A mostly uncharged loop rich in proline, alanine and glycine, lying beside a largely polar strand, is an awkward site to bind. It offers few large hydrophobic side chains to grip, and any polar group that a binder covers gives up water and needs a new partner. The site belongs to a DOMON-like domain-containing protein from Synechococcales, and the starting design is a 64-residue minibinder. All structures and outcomes here are computed predictions rather than measurements, and real binding may differ.

Target sequence: MNCQNFSLVPFGPSSTNLTICGDLALHAGVMEVVFKLEGDLSAIRIAPPAMAGERRDLLWQTTCLEVFLAHRGAGPYWEFNLSPAGHWNVYRLESYRQGLAPEPAYAQLPFRVQRHLQQLSLSLRCGLPPALALPATADLEAAITAVIQHSDGSLSYWALHHPAAEADFHHRDGFCLQLGRA

Starting binder sequence: MVRTVERRTDEERTVLIGRPNPSGDPENRWVVRREVYDANDPDGDESFEYRYFASEEAVDEYLR

Folding the sequences together gives this model.
């Protein structure tokens, strides 16, 4: 079993009273991620729960939790977008910001959202994309990111690491979590 | 048709809301949203998640 804790940092010097942390695990081709947001949740915009979680584009225009996965050193990578309102997408990209297309292996992507006072958690358990799952022994690397929409409408960008002068979730140096397949 | 079932234990109140999901593919044409609340604290924990089903019969079975 490979399980790693993570904590995200905002891009830039400003820090609201918000923390974003969680866990990422990979076991037998199944990924589990838990995001934990703590702080004054009234200061951020989170839409009410949708009646059904749907695949949607442009989820990053509002509060959106994200996982990026790739084979270590490989060009292709996958981006998971998870809205706390229940909506989702999974994209495959062929190389840095190129060839974006929906990943057809997922018809739905159910995750659990839990809220308590000043905390929101989001838990996803799903199989890896088939092209990423093979070879079953190939190591993966991951980035964890978030876009947070604040009550004034502005966005902040959170990641494990911000390798560039501007926020760039697709920058491969930000894929800091190494996931073994053993 | 929308179906709502409420269940309650000493600790949790669960609301299950089942409905058609017409945008879903054949295995996901029905959805249940499961909402869980603290039974004793209206400001307590709450959560939601979705489960998808191919048929109304599968939803009815899940809601029993």
């Amino acid at each position: 079993m490979n399980c790693q804790n993570f904590s995200l940092v905002p891009f830039g010097p400003s820090s609201t009273n918000l923390t974003i942390c969680g866990d990422l695990a990979l076991h037998a081709g199944v990924m589990e991620v838990v995001f934990k947001l703590e702080g004054d949740l009234s200061a951020i915009r989170i839409a009410p729960p949708a009646m059904a979680g749907e695949r949607r584009d442009l989820l990053w225009q509002t509060t959106c939790l994200e996982v990026f996965l790739a084979h270590r050193g490989a060009g292709p990578y996958w981006e998971f977008n998870l809205s706390p309102a229940g909506h989702w997408n999974v994209y495959r990209l062929e190389s840095y910001r190129q060839g974006l297309a929906p990943e057809p292996a997922y018809a739905q992507l159910p995750f659990r959202v839990q809220r308590h006072l000043q905390q929101l958690s989001l838990s996803l358990r799903c199989g890896l994309p088939p092209a990423l799952a093979l070879p079953a022994t190939a190591d993966l690397e991951a980035a964890i990111t978030a876009v947070i929409q604040h009550s004034d409408g502005s966005l902040s960008y959170w990641a494990l690491h911000h390798p560039a002068a501007e926020a760039d979730f697709h920058h491969r140096d930000g894929f800091c979590l190494q996931l073994g397949r053993a | 048709m929308v179906r709502t079932v409420e269940r309650r234990t000493d600790e949790e109140r669960t609301v299950l809301i089942g409905r058609p999901n017409p945008s879903g593919d054949p295995e996901n044409r029905w959805v249940v949203r499961r909402e869980v609340y603290d039974a004793n604290d209206p400001d307590g924990d709450e959560s939601f998640e979705y489960r998808y089903f191919a048929s109304e019969e599968a939803v009815d079975e899940y809601l029993r």

Each design is made by editing the running best binder and is then compared with it. The starting design, which has no reliable predicted placement on the target, is the first running best.

The first design combines I17S, E46Y and F48Y, all on binder strands, and is predicted to be neutral. It trades a hydrocarbon side chain for a small polar one, replaces an acid with an aromatic ring and adds a hydroxyl to another ring. The placement stays uncertain, and the edits could be individually harmless or could offset one another.

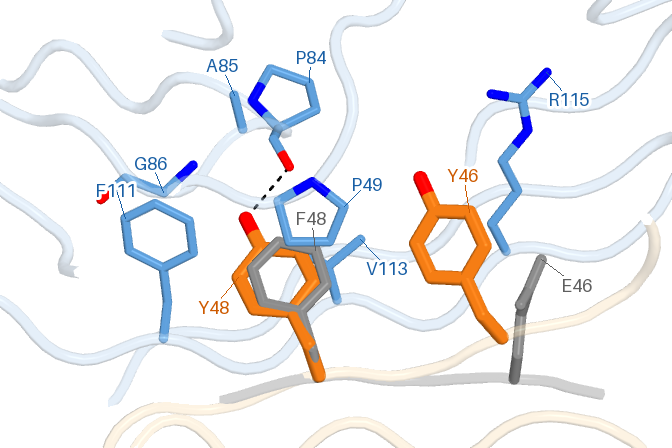
Binder edits F48Y and E46Y with target residues including P49, V113 and R115; in the close-ups, old side chains are gray, new ones orange and target residues blue. The close-ups each come from a single predicted structure, whose polar contacts are dashed; the description keeps to bonds found in a majority of the models.

With I17Y alone, computed binding goes down. Tyrosine puts a bulky ring on the binder's second strand, but neither version settles on the target, so no contact explains the loss.

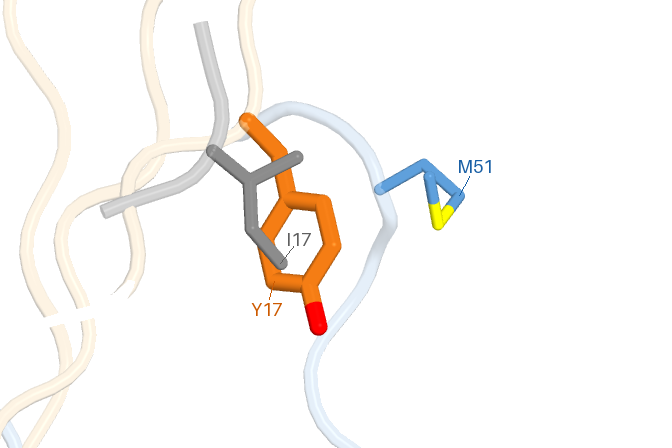
Binder edit I17Y with target M51.

D45L is computed to be unfavorable. A binder loop exchanges a hydrogen-bonding carboxylate for a hydrophobic group of similar shape. What either would touch remains unclear.

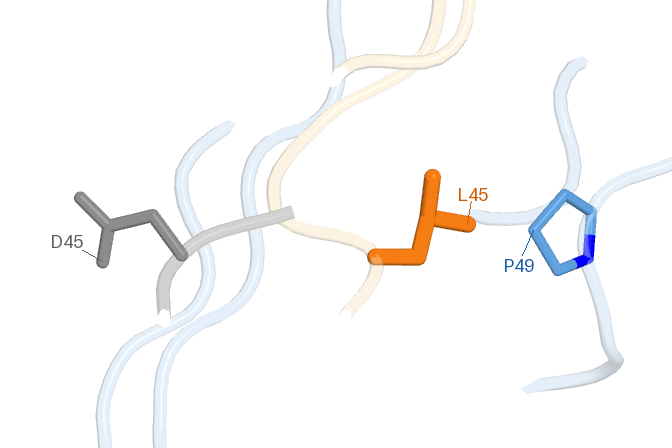
Binder edit D45L with target P49, the old binder laid onto the new pose.

R19Y gives a poorer predicted binder. The second strand loses a flexible positive side chain and gains a stiffer aromatic one, again without a dependable complex to interpret.

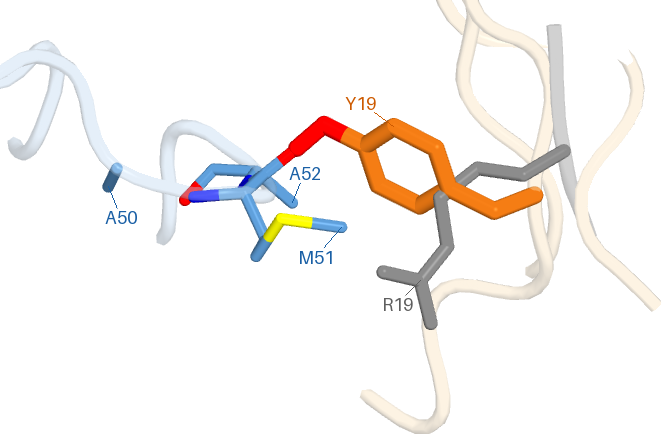
Binder edit R19Y with target A50, M51 and A52.

Y50N, on the binder's fourth strand, is predicted to be deleterious. A small amide offers much less packing surface than a ring, which may be the cost, although no trustworthy contacts confirm it.

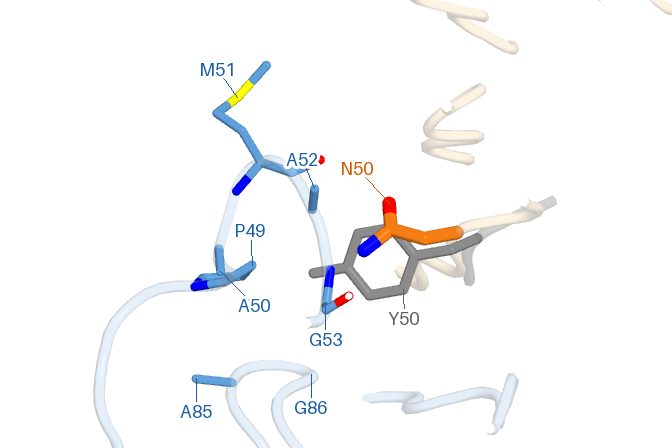
Binder edit Y50N with target P49 to G53, A85 and G86.

Pairing D43V with Y50L lowers computed binding. Both edits introduce aliphatic side chains, one in a loop and one on the fourth strand. The binder still finds no definite position, and the two effects cannot be separated.

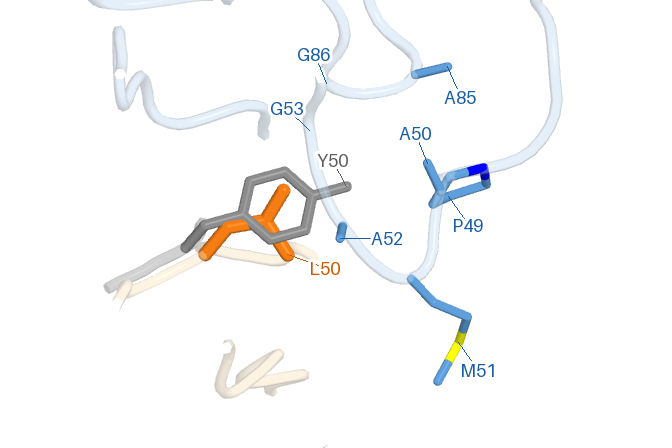
Binder edit Y50L with target P49 to G53, A85 and G86.

I17V leaves computed binding about the same. Valine keeps the branching of isoleucine with one carbon fewer, and the placement stays unresolved. The starting design remains the running best.

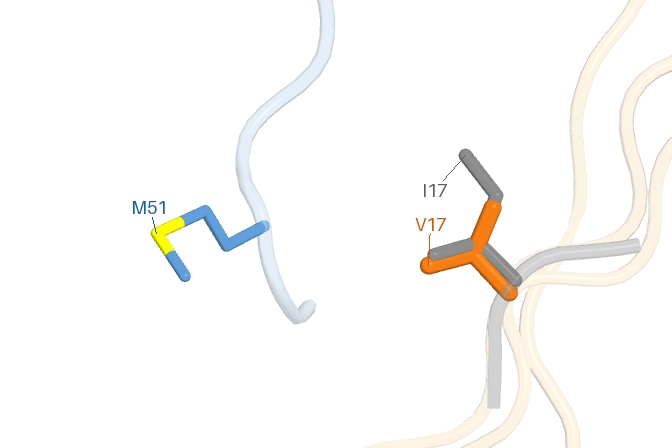
Binder edit I17V with target M51.

Y50F is predicted to be beneficial. The binder now takes up a well-defined position, with its F50 lying against target A50, M51, A52 and G53. Since only a hydroxyl has been removed, a reasonable inference is that this loop suits a flat, nonpolar ring and has no good place for a polar tip. That would also fit the loss with asparagine, which is polar and lacks the ring. This design becomes the running best.

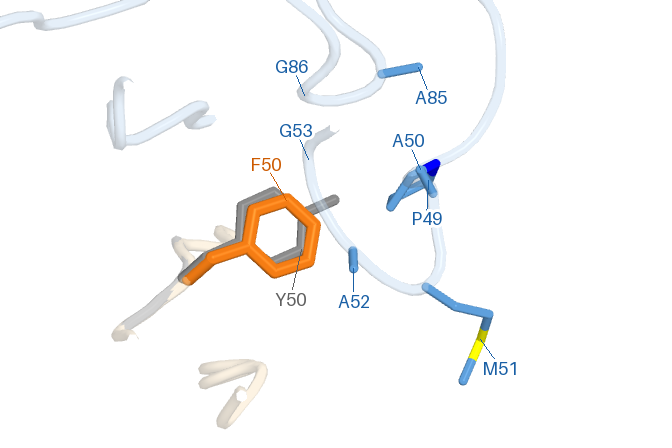
Binder edit Y50F with target P49 to G53, A85 and G86.

Adding R19M, R29P and E46Y makes a far better predicted binder. Binder Y46 keeps the backbone-to-backbone hydrogen bond that the glutamate makes with target R115, and adds packing against target P49 and R115. Binder M19 rests on target M51 as the arginine does, but without bringing a charge to that nonpolar side chain. Binder position 29 has no lasting target contact in either form.

The interface also shifts elsewhere. Binder I17 now meets target M51, and binder P22 meets target A52 and E54. Meanwhile binder N28 leaves target Q108, binder V31 leaves target A52, and binder Y52 loses its hydrogen bond to the backbone of target G53. The added aromatic packing is a plausible contributor, but no edit can take the credit alone. All three are carried into the new running best.

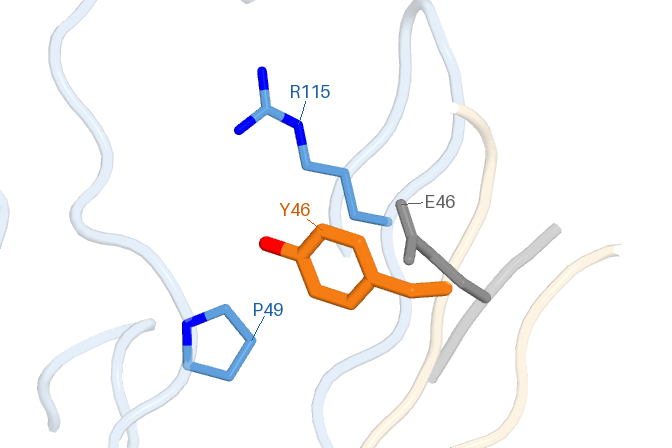
Binder edit E46Y with target P49 and R115.

With Y52E, computed binding falls sharply. The binder's tyrosine lies against target Q108 and P110, whereas the glutamate design has no reliable placement at all. Aromatic rings pack well on proline, and a carboxylate that prefers water is probably a poor substitute.

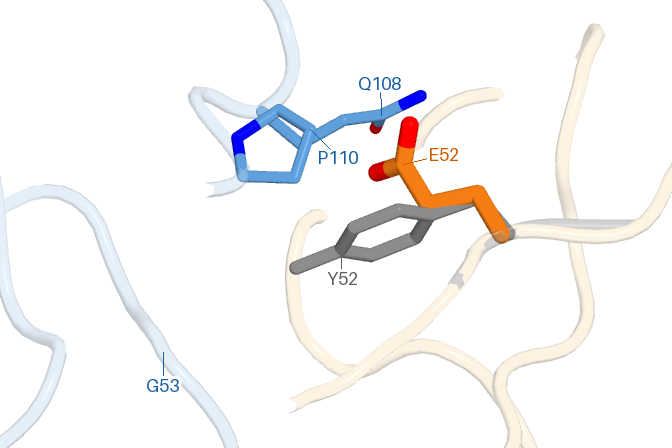
Binder edit Y52E with target G53, Q108 and P110, the variant laid onto the earlier design's pose.

I17T and D38P together are computed to be favorable. Binder T17 only grazes target M51, against which the isoleucine packs, and binder position 38 makes no steady contact before or after. Elsewhere, binder D43 gains contact with target L117, while binder R33 loses a hydrogen bond to the backbone of target P49. These contacts do not clearly explain the gain, though proline might stiffen the binder's backbone in a useful shape. Both edits join the running best.

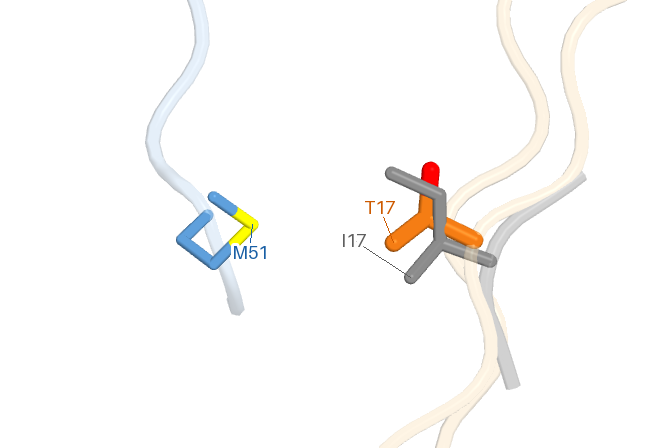
Binder edit I17T with target M51.

The design with D43Y, Y46K and F50Q is a much poorer predicted binder. In the running best, these binder positions cover, respectively, target L117, target P49 and R115, and target M51 to G53. After the edits, the complex is no longer well defined. Removing two rings is a likely cause, and lysine may also be repelled by target R115, but the edits are not tested separately.

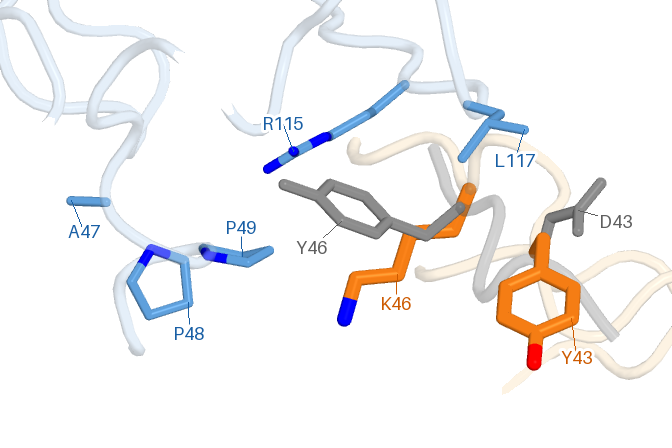
Binder edits Y46K and D43Y with target P49, R115 and L117, the variant laid onto the earlier design's pose.

P22R with Y46W is predicted to be deleterious. Binder W46 retains the tyrosine's contacts and also reaches target V113, and binder R33 regains its hydrogen bond to the backbone of target P49. However, binder R22 merely brushes target E54, where the proline sits against both target A52 and E54. Lost proline packing could outweigh the additions, or tryptophan could itself fit less well. Extra contacts need not mean better predicted binding.

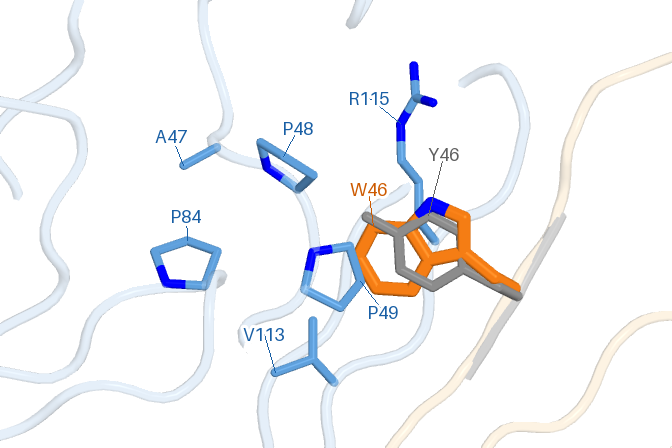
Binder edit Y46W with target residues including P49, V113 and R115.

F50W alone is computed to be strongly unfavorable. The tryptophan still touches target A52 and G53, but replaces packing on target M51 with a hydrogen bond to its backbone. It also reaches target G86, which binder F48 ceases to touch. The larger ring appears to crowd its neighbor, suggesting that this position depends on size as well as aromatic character.

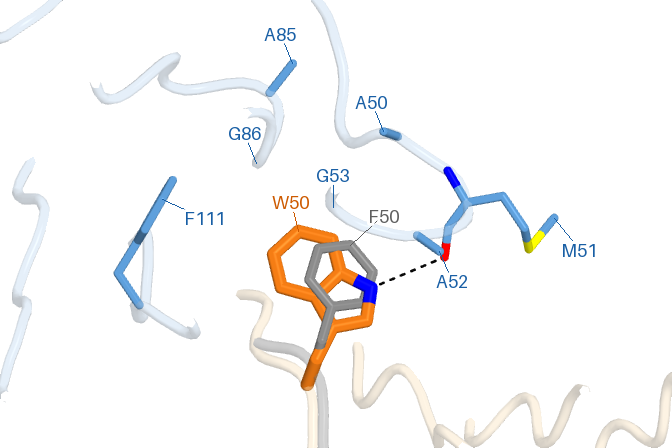
Binder edit F50W with target A50 to G53, A85, G86 and F111.

Combining D43G, S47N and F50L sends computed binding far down. The original binder residues contact target L117, Q114 and the M51 to G53 stretch, respectively, while the edited binder cannot be placed with confidence. Leucine may be unable to reproduce the flat face of phenylalanine, although a loop loosened by glycine or the change at binder position 47 could also contribute.

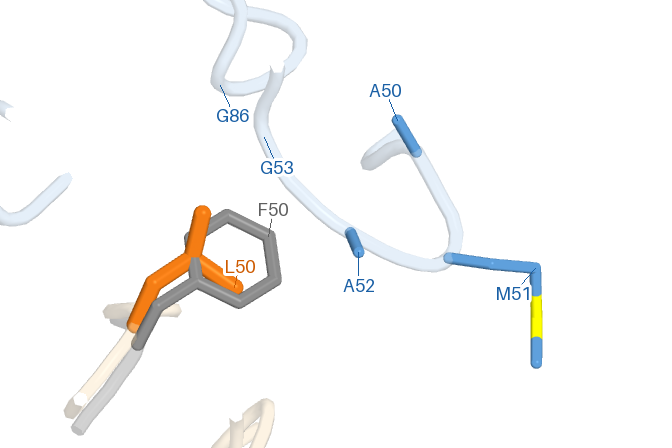
Binder edit F50L with target A50 to G53 and G86.

P22S with D25N yields a poorer predicted binder. Binder N25 keeps the aspartate's packing on target A107 and its hydrogen bond to target Q108, though the charge is gone. Binder S22 forms a hydrogen bond with target E54 but gives up the proline's packing on target A52 and E54. As with arginine here, losing the fit and rigidity of proline is a possible cause, but neither design isolates it.

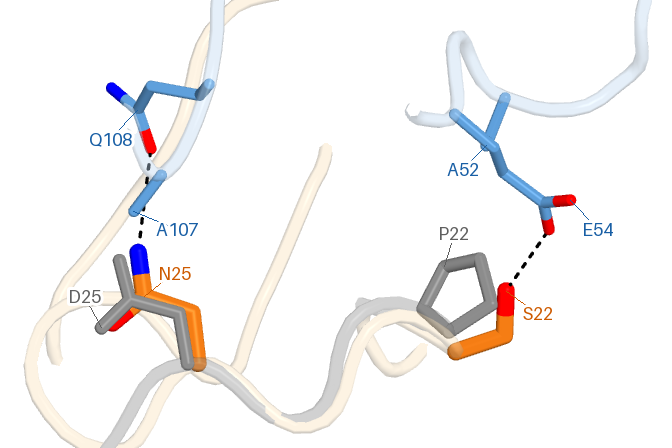
Binder edits D25N and P22S with target A52, E54, A107 and Q108.

The best design overall carries I17T, R19M, R29P, D38P, E46Y and Y50F, and it is a far better predicted binder than the start.

Final binder sequence: MVRTVERRTDEERTVLTGMPNPSGDPENPWVVRREVYPANDPDGDYSFEFRYFASEEAVDEYLR

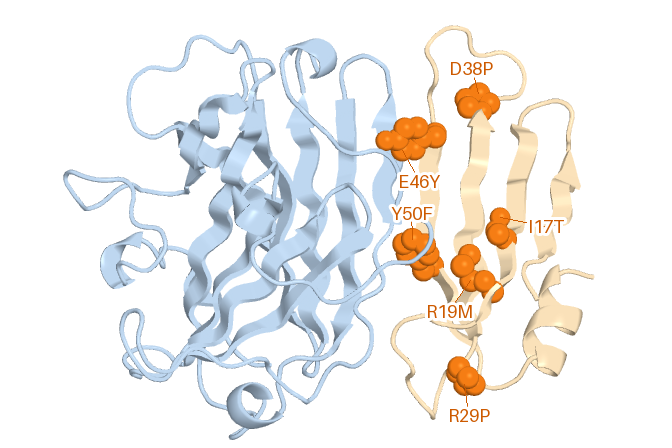
The whole final complex, with the target pale blue, the binder pale orange and side chains that differ from the start as orange spheres.

For this target, the predictions favor a binder strand that pairs with the target's backbone and presents a row of aromatic rings. Binder Y46 and F48 make backbone hydrogen bonds with target R115 and V113, respectively, and both lie against target P49. Binder F50 covers target M51 to G53, and binder Y52 covers target Q108 and P110. The clearest preference is at binder position 50, where single edits put phenylalanine ahead of tyrosine and tryptophan, and asparagine behind tyrosine.

Around that row the evidence is less direct. The favored design has nonpolar binder M19 on target M51, binder P22 against target A52 and E54, and a small side chain at binder position 17. Polar residues supply the surrounding hydrogen bonds: binder N21 and D25 to target Q108, binder R33 to the backbone of target A50, and binder D45 to target H116 and the backbone of target L117. On the binder, the predictions argue against enlarging F50 or making it polar, replacing Y52 with an acid, and placing leucine at position 45 or tyrosine at 17 or 19. More tentatively, because those edits come in combinations, they favor keeping binder P22 and Y46.